Design review: a minibinder against a Pseudomonadota peptidylprolyl isomerase

Target sequence: MKRIHHRHGLLLAVLLCGSGMLAGAQQAAEEAGGTGAVATGEAVALEAASPAVDPAGNPEASTGSAEAAQAPAPATTTVILATTMGEIHIALEVERAPVTAANFLRYVDAKRFDGMTFYRAHKVSEDGRYAIVQGGLQNRSDKVFKPIAHESPRQTGLSHVDGAISMAREAPGTATADFFIVVGDLVSMDGTPDGSDPGYAVFGRVVQGMDVVRAMLELPRSPEARHPAMKGQMLAEPVKVLTARRAPGQ

Starting binder sequence: MIEKVREFLEKADELDYSEAKRRVLEIIAEVDDDDLILEVFRRYYRVLKRITGSPEEAESLFFSVYLLYPASGDEAFKRRVSRMLEEER

Structure prediction before any mutation:
Amino acid sequence: MKRIHHRHGLLLAVLLCGSGMLAGAQQAAEEAGGTGAVATGEAVALEAASPAVDPAGNPEASTGSAEAAQAPAPATTTVILATTMGEIHIALEVERAPVTAANFLRYVDAKRFDGMTFYRAHKVSEDGRYAIVQGGLQNRSDKVFKPIAHESPRQTGLSHVDGAISMAREAPGTATADFFIVVGDLVSMDGTPDGSDPGYAVFGRVVQGMDVVRAMLELPRSPEARHPAMKGQMLAEPVKVLTARRAPGQ
Amino acid sequence: MIEKVREFLEKADELDYSEAKRRVLEIIAEVDDDDLILEVFRRYYRVLKRITGSPEEAESLFFSVYLLYPASGDEAFKRRVSRMLEEER
Repeated sequence: MKRIHHRHGLLLAVLLCGSGMLAGAQQAAEEAGGTGAVATGEAVALEAASPAVDPAGNPEASTGSAEAAQAPAPATTTVILATTMGEIHIALEVERAPVTAANFLRYVDAKRFDGMTFYRAHKVSEDGRYAIVQGGLQNRSDKVFKPIAHESPRQTGLSHVDGAISMAREAPGTATADFFIVVGDLVSMDGTPDGSDPGYAVFGRVVQGMDVVRAMLELPRSPEARHPAMKGQMLAEPVKVLTARRAPGQ
Repeated sequence: MIEKVREFLEKADELDYSEAKRRVLEIIAEVDDDDLILEVFRRYYRVLKRITGSPEEAESLFFSVYLLYPASGDEAFKRRVSRMLEEER
């Protein structure tokens, strides 16, 4: 089957956060195995239950965690993005989201993120309490590695809380080099408790520089005609990431 | 398409979270009628309030889906949605 993006000027699909317009609908339809998961559990439990109980997603995992109570907190590796607007420091979840975190580090270590941009800022609510800022290589085939396996929030126990970093993708398993940072809690992006919606692959969090991320939301947008499906979301002048490096000692 | 919207609007109060979310995602991917979509969003927010018991939690879940609608970056449409959310609170 041919890849759709080289047939239709797939700027729409490539530039969408998490392939939300095409892949999101397609994922929901394909995953609509008809199991109506309890949304109450997902909405309420995202803060308290999911991370503590998963990766197994059950109370037995908490009991198993008690048996491994001597285990330290999950390790992270910090990457510093040196942008033209300031630094953003990201703690990558190398133990909880190993495939996705290793992929991000692969681009960092190969210096393929040097000169990338934050090109999309979607101020979702009028007041900016809910937003995403998206960056990466804009799926440039000459700079991306092969796609990675999807690591769902249900598997990892991670959630789209304020400052989370997650992979943009069309369908599960298509993510490469594009990512987004959430502003405010966008926890429905975690998917559904029954796994029928696999969500987006959260793989870390901003630990310093959320002020830089929020400042991007106030930057001018491109004229509507360039990206009609992403009206008001594309930055007129993308914010350049000069370097992406592991923090000292990481 | 219009049938999926009518079925959703008719059944929304009976749907659980996963089914409501699935239907809304399918609709917003295929429908480009802002008036119709606003009504879909109103009903979805009501489902979310019923499920969460909290307008604030429902709002967070709402915006997670809303951002996927192509017109979600349009300032005029955002204002209509903000007004709708105020009316429904």

All structures and binding effects here are computed, not measured, and may be mistaken.

Candidate 1. Mutating binder threonine 52 to arginine and leucine 67 to tyrosine scores below the starting design, which remains the working design. Position 52 makes no stable contact either way. In helix 4, Tyr67 keeps the leucine's contact with target Val124 but trades Leu186 for Ile132 and Met189. The binder shifts and its Leu61 leaves target Val187, suggesting that the ring disturbs the helix's fit.

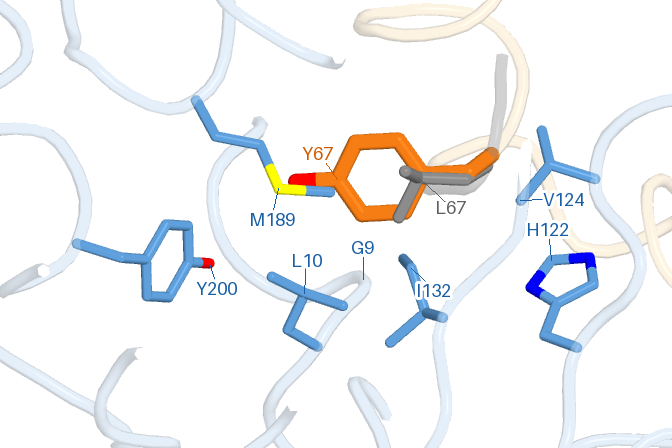
Leucine 67 to tyrosine near target Val124, Ile132 and Met189, with the old side chain gray, the new one orange and target residues blue. Here and below, any dashes link polar atoms that lie close in one sampled model; the text goes by what most predictions agree on, which may be fewer bonds.

Candidate 2. Glutamate 57 to lysine with phenylalanine 63 to methionine is expected to enhance affinity, and this becomes the working design. Position 57 stays off the target. Met63 still rests against target Ser125 and Tyr130 but gives up Val124, and binder Ser64 loses its hydrogen bond to the target's Val187 backbone. Flexible methionine may fit better than a rigid ring, though the charge reversal could also contribute.

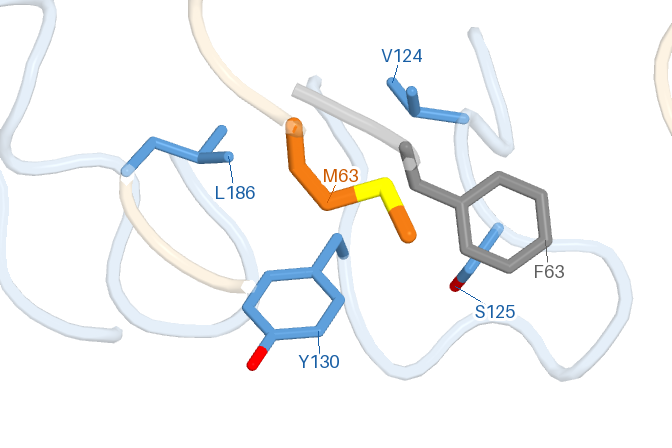
Phenylalanine 63 to methionine beside target Val124, Ser125 and Tyr130.

Candidate 3. Arginine 22 to threonine plus threonine 52 to leucine scores below the working design. Neither original residue holds the target steadily; Thr22 only grazes target Ser196, and Leu52 gains nothing. The pose moves, but the contacts leave the decline unexplained.

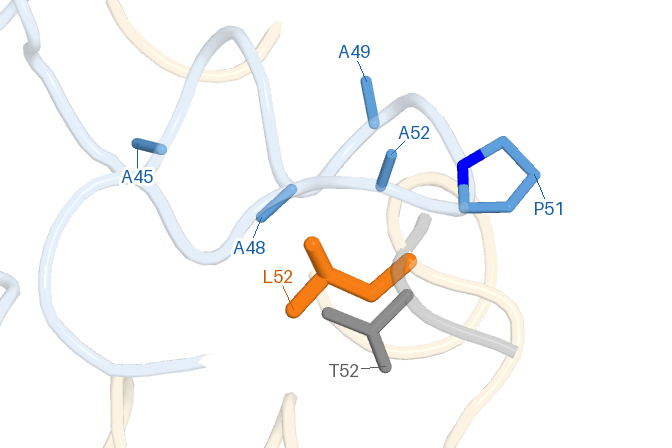
Threonine 52 to leucine, with target Ala48, Ala49 and Pro51.

Candidate 4. Valine 31 to lysine and serine 64 to arginine together score far below the working design, and no reliable complex emerges. Val31 is a loop residue without steady target contact, whereas Ser64 nestles against target Leu186 and Ser188 and hydrogen-bonds to their backbones. Arginine probably cannot fit so close to the target's main chain.

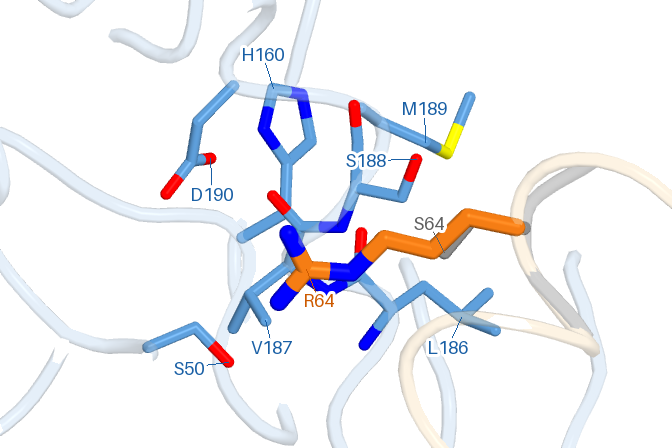
Serine 64 to arginine, overlaid on the earlier pose beside target Leu186, Val187 and Ser188.

Candidate 5. Leucine 61 to tryptophan with serine 64 to isoleucine is expected to reduce affinity sharply. The binder's placement becomes too uncertain to read new contacts. Leu61 normally lies against target Val187 and Ser188, one helical turn from Ser64, so both mutations add bulk to the same face. Either could crowd it.

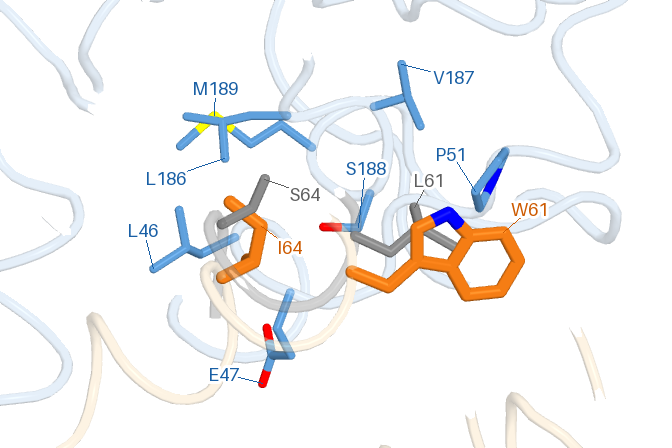
Serine 64 to isoleucine and leucine 61 to tryptophan near target Leu186, Val187 and Ser188.

Candidate 6. With isoleucine 51 to phenylalanine and proline 70 to tryptophan, the binder scores below the working design. Position 51 has no lasting contact before or after. Trp70 meets target Ala229 just as proline does, and binder Met63 reaches target Val124. The large ring finds no extra partner, and losing proline may loosen its loop.

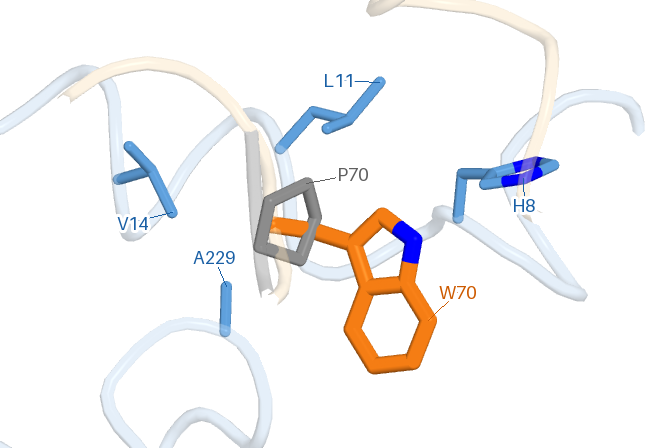
Proline 70 to tryptophan near target Ala229, with the old binder overlaid on the new pose.

Candidate 7. A reduction in affinity is expected from aspartate 32 to tryptophan plus methionine 63 to arginine. Position 32 stays clear of the target. Arg63 retains target Ser125 and Tyr130 and adds both packing and a backbone hydrogen bond with Val124. These gains may not repay the cost of partly burying a charge, or the tryptophan may be responsible.

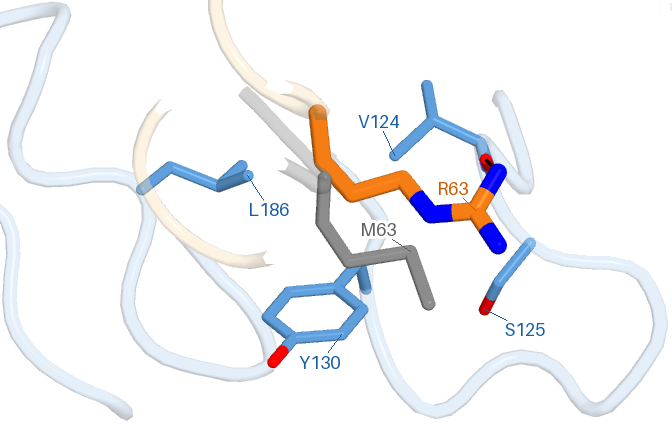
Methionine 63 to arginine among target Val124, Ser125 and Tyr130.

Candidate 8. Serine 72 to tyrosine and serine 82 to histidine score far below the working design, leaving no trustworthy pose. Ser72, in a loop, hydrogen-bonds to target His122, and Ser82, in helix 5, to target Glu126. Rings plausibly cannot reproduce these short polar links, but their separate effects are unknown.

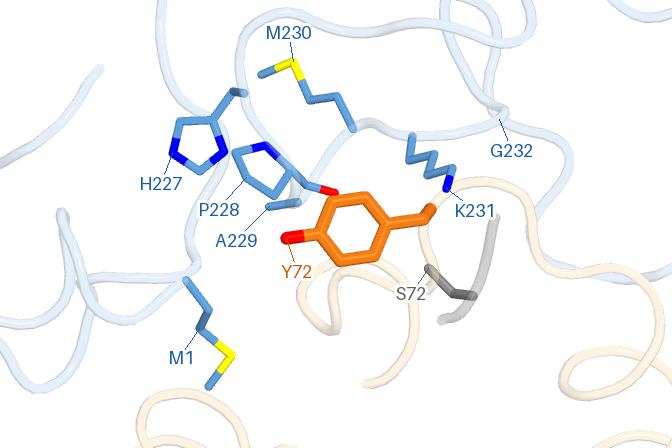
Serine 72 to tyrosine, overlaid on the earlier pose near target Ala229, Met230 and Lys231.

Candidate 9. Leucine 15 to alanine with arginine 79 to lysine scores level with the working design and is not kept. Position 15 has no steady partner on the target. Arg79 leans on target Glu126, while Lys79 only brushes it, so close packing there seems dispensable, at least while the positive charge remains.

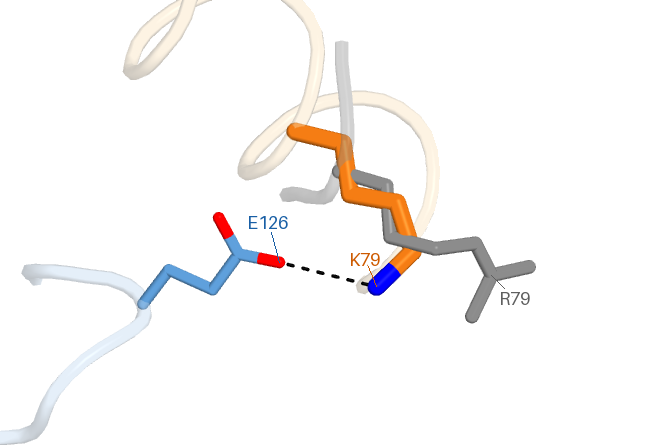
Arginine 79 to lysine beside target Glu126.

Candidate 10. Aspartate 32 to serine leaves predicted affinity essentially unchanged, and the working design stands. Neither side chain engages the target from this loop. Binder Met63 picks up target Val124 as the pose shifts, without evident benefit.

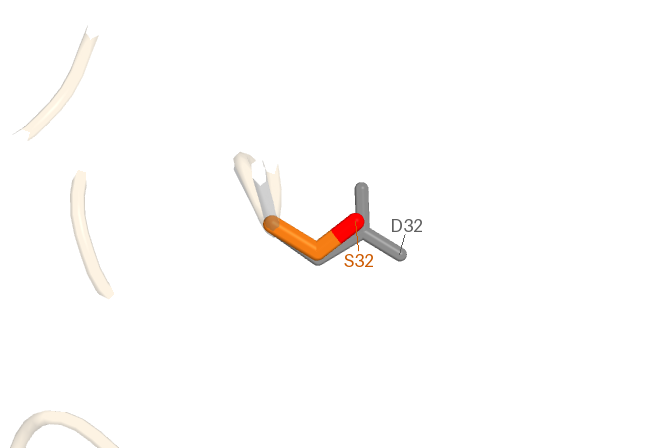
Aspartate 32 to serine, with the old binder overlaid on the new pose and no target residue close enough to draw.

Candidate 11. Valine 65 to tyrosine is expected to reduce affinity. Both residues merely skim target Ser188, so the contacts offer little explanation. The added bulk may unsettle helix 4, consistent with the shifted pose.

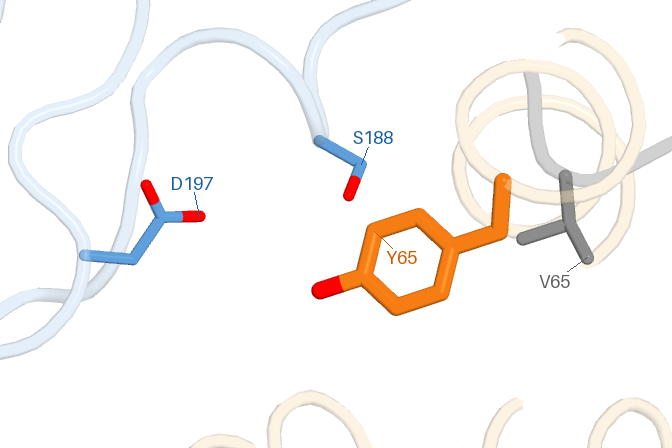
Valine 65 to tyrosine near target Ser188 and Asp197.

Candidate 12. Leucine 61 to alanine plus serine 72 to phenylalanine scores far below the working design. Ala61 makes a backbone hydrogen bond to target Ser188 but loses the leucine's packing there and at Val187. Phe72 touches target His122 but cannot replace the serine's hydrogen bond. These losses apparently outweigh new contacts from binder Asp34, which forms a salt bridge with target Arg3, and binder Met63, which meets target Val124.

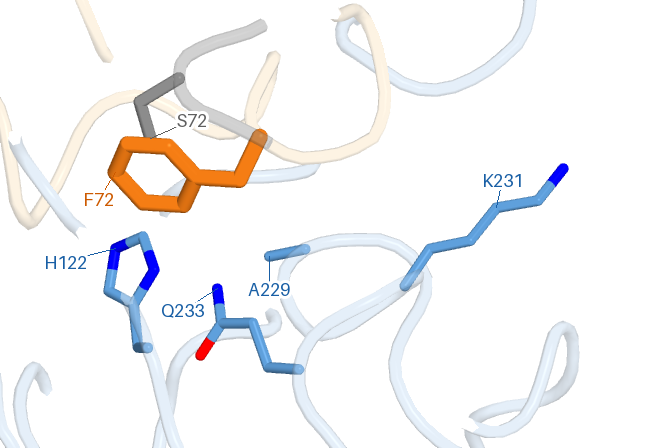
Serine 72 to phenylalanine near target His122 and Gln233, with the old binder overlaid on the new pose.

Candidate 13. The pairing of glutamate 59 to asparagine and proline 70 to alanine scores below the working design. Glu59 forms a salt bridge with target Arg129 and lies against Tyr130; neutral, shorter Asn59 loses the bridge and scarcely reaches the ring. Ala70 keeps target Ala229, and binder Met63 gains target Val124. The missing charge pair is a likely cause, although proline's rigidity is lost too.

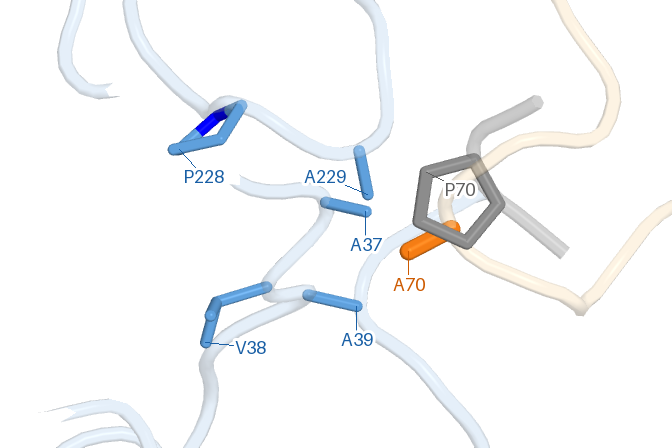
Proline 70 to alanine near target Pro228 and Ala229.

Candidate 14. Lysine 21 to histidine and glutamate 30 to arginine, both in helix 2, score above the working design and are carried forward. Lys21 hydrogen-bonds to target Ser188 and forms a salt bridge with Asp197; His21 instead sits against Thr192 and Asp197, hydrogen-bonding to the latter. Position 30 goes from no steady contact to light contact with target Ile4 and Arg7. Binder Leu61 and Ser64 gain hydrogen bonds to target Ser188 and Val187, respectively. The compact ring may let helix 4 settle better, but neither mutation is tested alone.

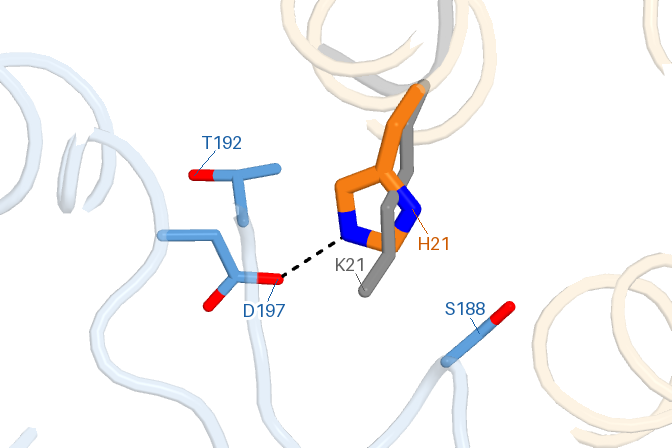
Lysine 21 to histidine beside target Ser188, Thr192 and Asp197, with the old binder overlaid on the new pose.

Candidate 15. Methionine 63 to serine with serine 72 to glutamine is expected to reduce affinity greatly. Ser63 keeps target Tyr130 but loses Ser125. Gln72 preserves the hydrogen bond to target His122 and adds packing, yet binder Pro70 parts from target Ala229 and binder Ser82 loses its bond to target Glu126. The longer side chain may push this region away, while the shorter one leaves a gap.

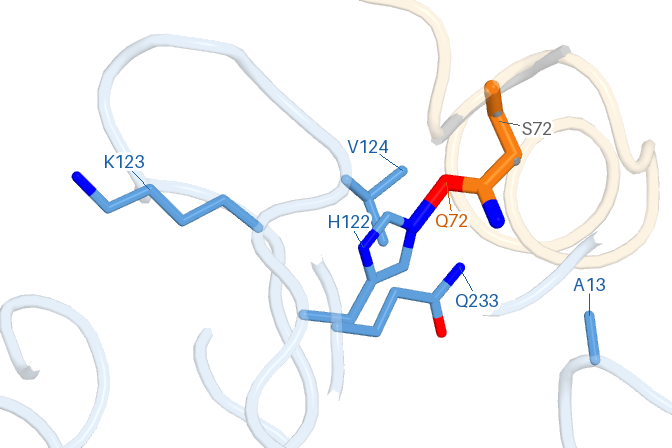
Serine 72 to glutamine near target His122 and Lys123, with the old binder overlaid on the new pose.

Candidate 16. Serine 64 to glycine is expected to enhance affinity and gives the new working design. Serine hydrogen-bonds to the backbone of target Leu186, Val187 and Ser188, whereas glycine makes a main-chain bond to Ser188 alone. As the binder resettles, its Tyr17 loses a bond to target Ser188, but its Arg22 gains a salt bridge with target Asp194 and a hydrogen bond to Ser196. Space seems to matter more here than a hydroxyl, which also fits the arginine and isoleucine results.

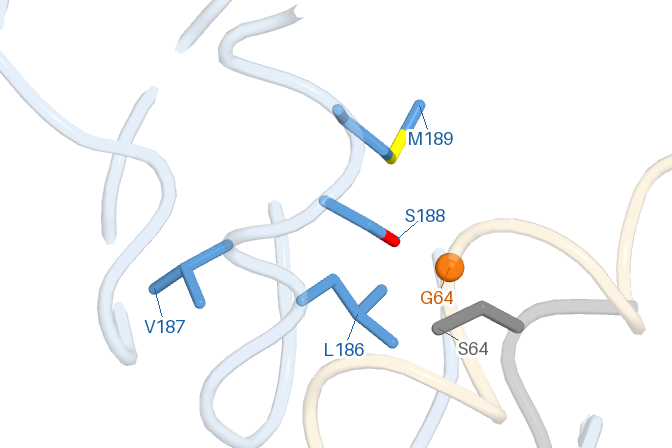
Serine 64 to glycine against target Leu186, Val187 and Ser188.

Candidate 17. Serine 18 to leucine plus lysine 78 to tyrosine scores far below the working design. Leu18 keeps target Thr192 but drops Asp194. Tyr78 exchanges the lysine's hydrogen bond to the target's Lys123 backbone for one to the Glu126 backbone, and spreads over Val124, Ser125 and Glu126. Binder Arg79 and Ser82 both lose target Glu126, suggesting that the ring displaces helix 5, though Leu18 may share the blame.

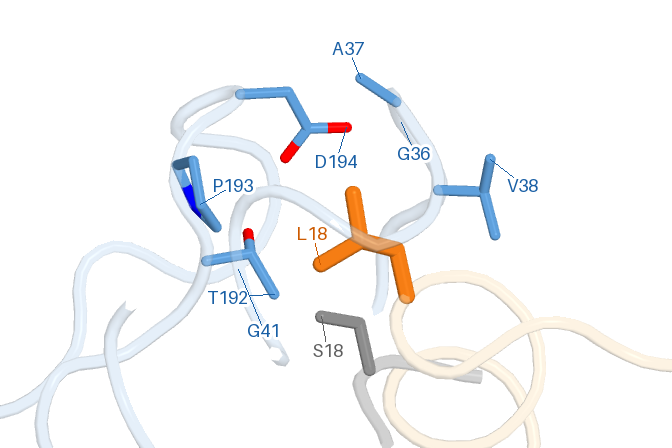
Serine 18 to leucine near target Thr192, Pro193 and Asp194.

Candidate 16 is the best design overall, scoring far above the start with a confidently predicted interface. It carries lysine 21 to histidine, glutamate 30 to arginine, glutamate 57 to lysine, phenylalanine 63 to methionine and serine 64 to glycine.

Final binder sequence: MIEKVREFLEKADELDYSEAHRRVLEIIARVDDDDLILEVFRRYYRVLKRITGSPEKAESLFMGVYLLYPASGDEAFKRRVSRMLEEER

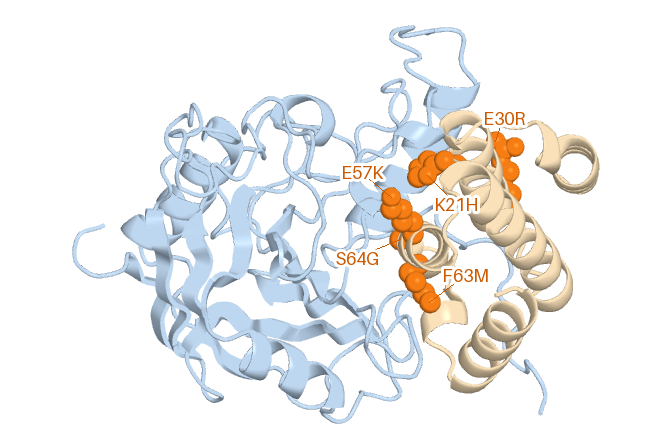
The final complex, with the target pale blue, the binder pale orange and the mutated side chains as orange spheres.

The predictions favor a binder whose helix 4 lies close against the target from Asp185 to Met189. That means glycine at binder position 64, the only gain traced to a single mutation, and moderate hydrophobic side chains around it: Leu61 on target Val187 and Ser188, Met63 on target Val124 and Tyr130, and Leu67 on target Val124, Ile132 and Met189.

Around this core, they favor well-matched polar groups. Binder His21 pairs with target Asp197, Arg22 with target Asp194 and Ser196, and Glu59 with target Arg129. Small hydroxyls suit binder positions 72 and 82, facing target His122 and Glu126, while binder Lys78 reaches the target's Lys123 backbone. Serine at 18 and proline at 70 are also worth keeping, although most of these preferences rest on paired mutations.

The predictions argue against added bulk at binder positions 64, 65, 67 and 72, against shrinking 61 or 63 to alanine or serine, respectively, and against extra contacts that cost neighboring residues their hold on the target.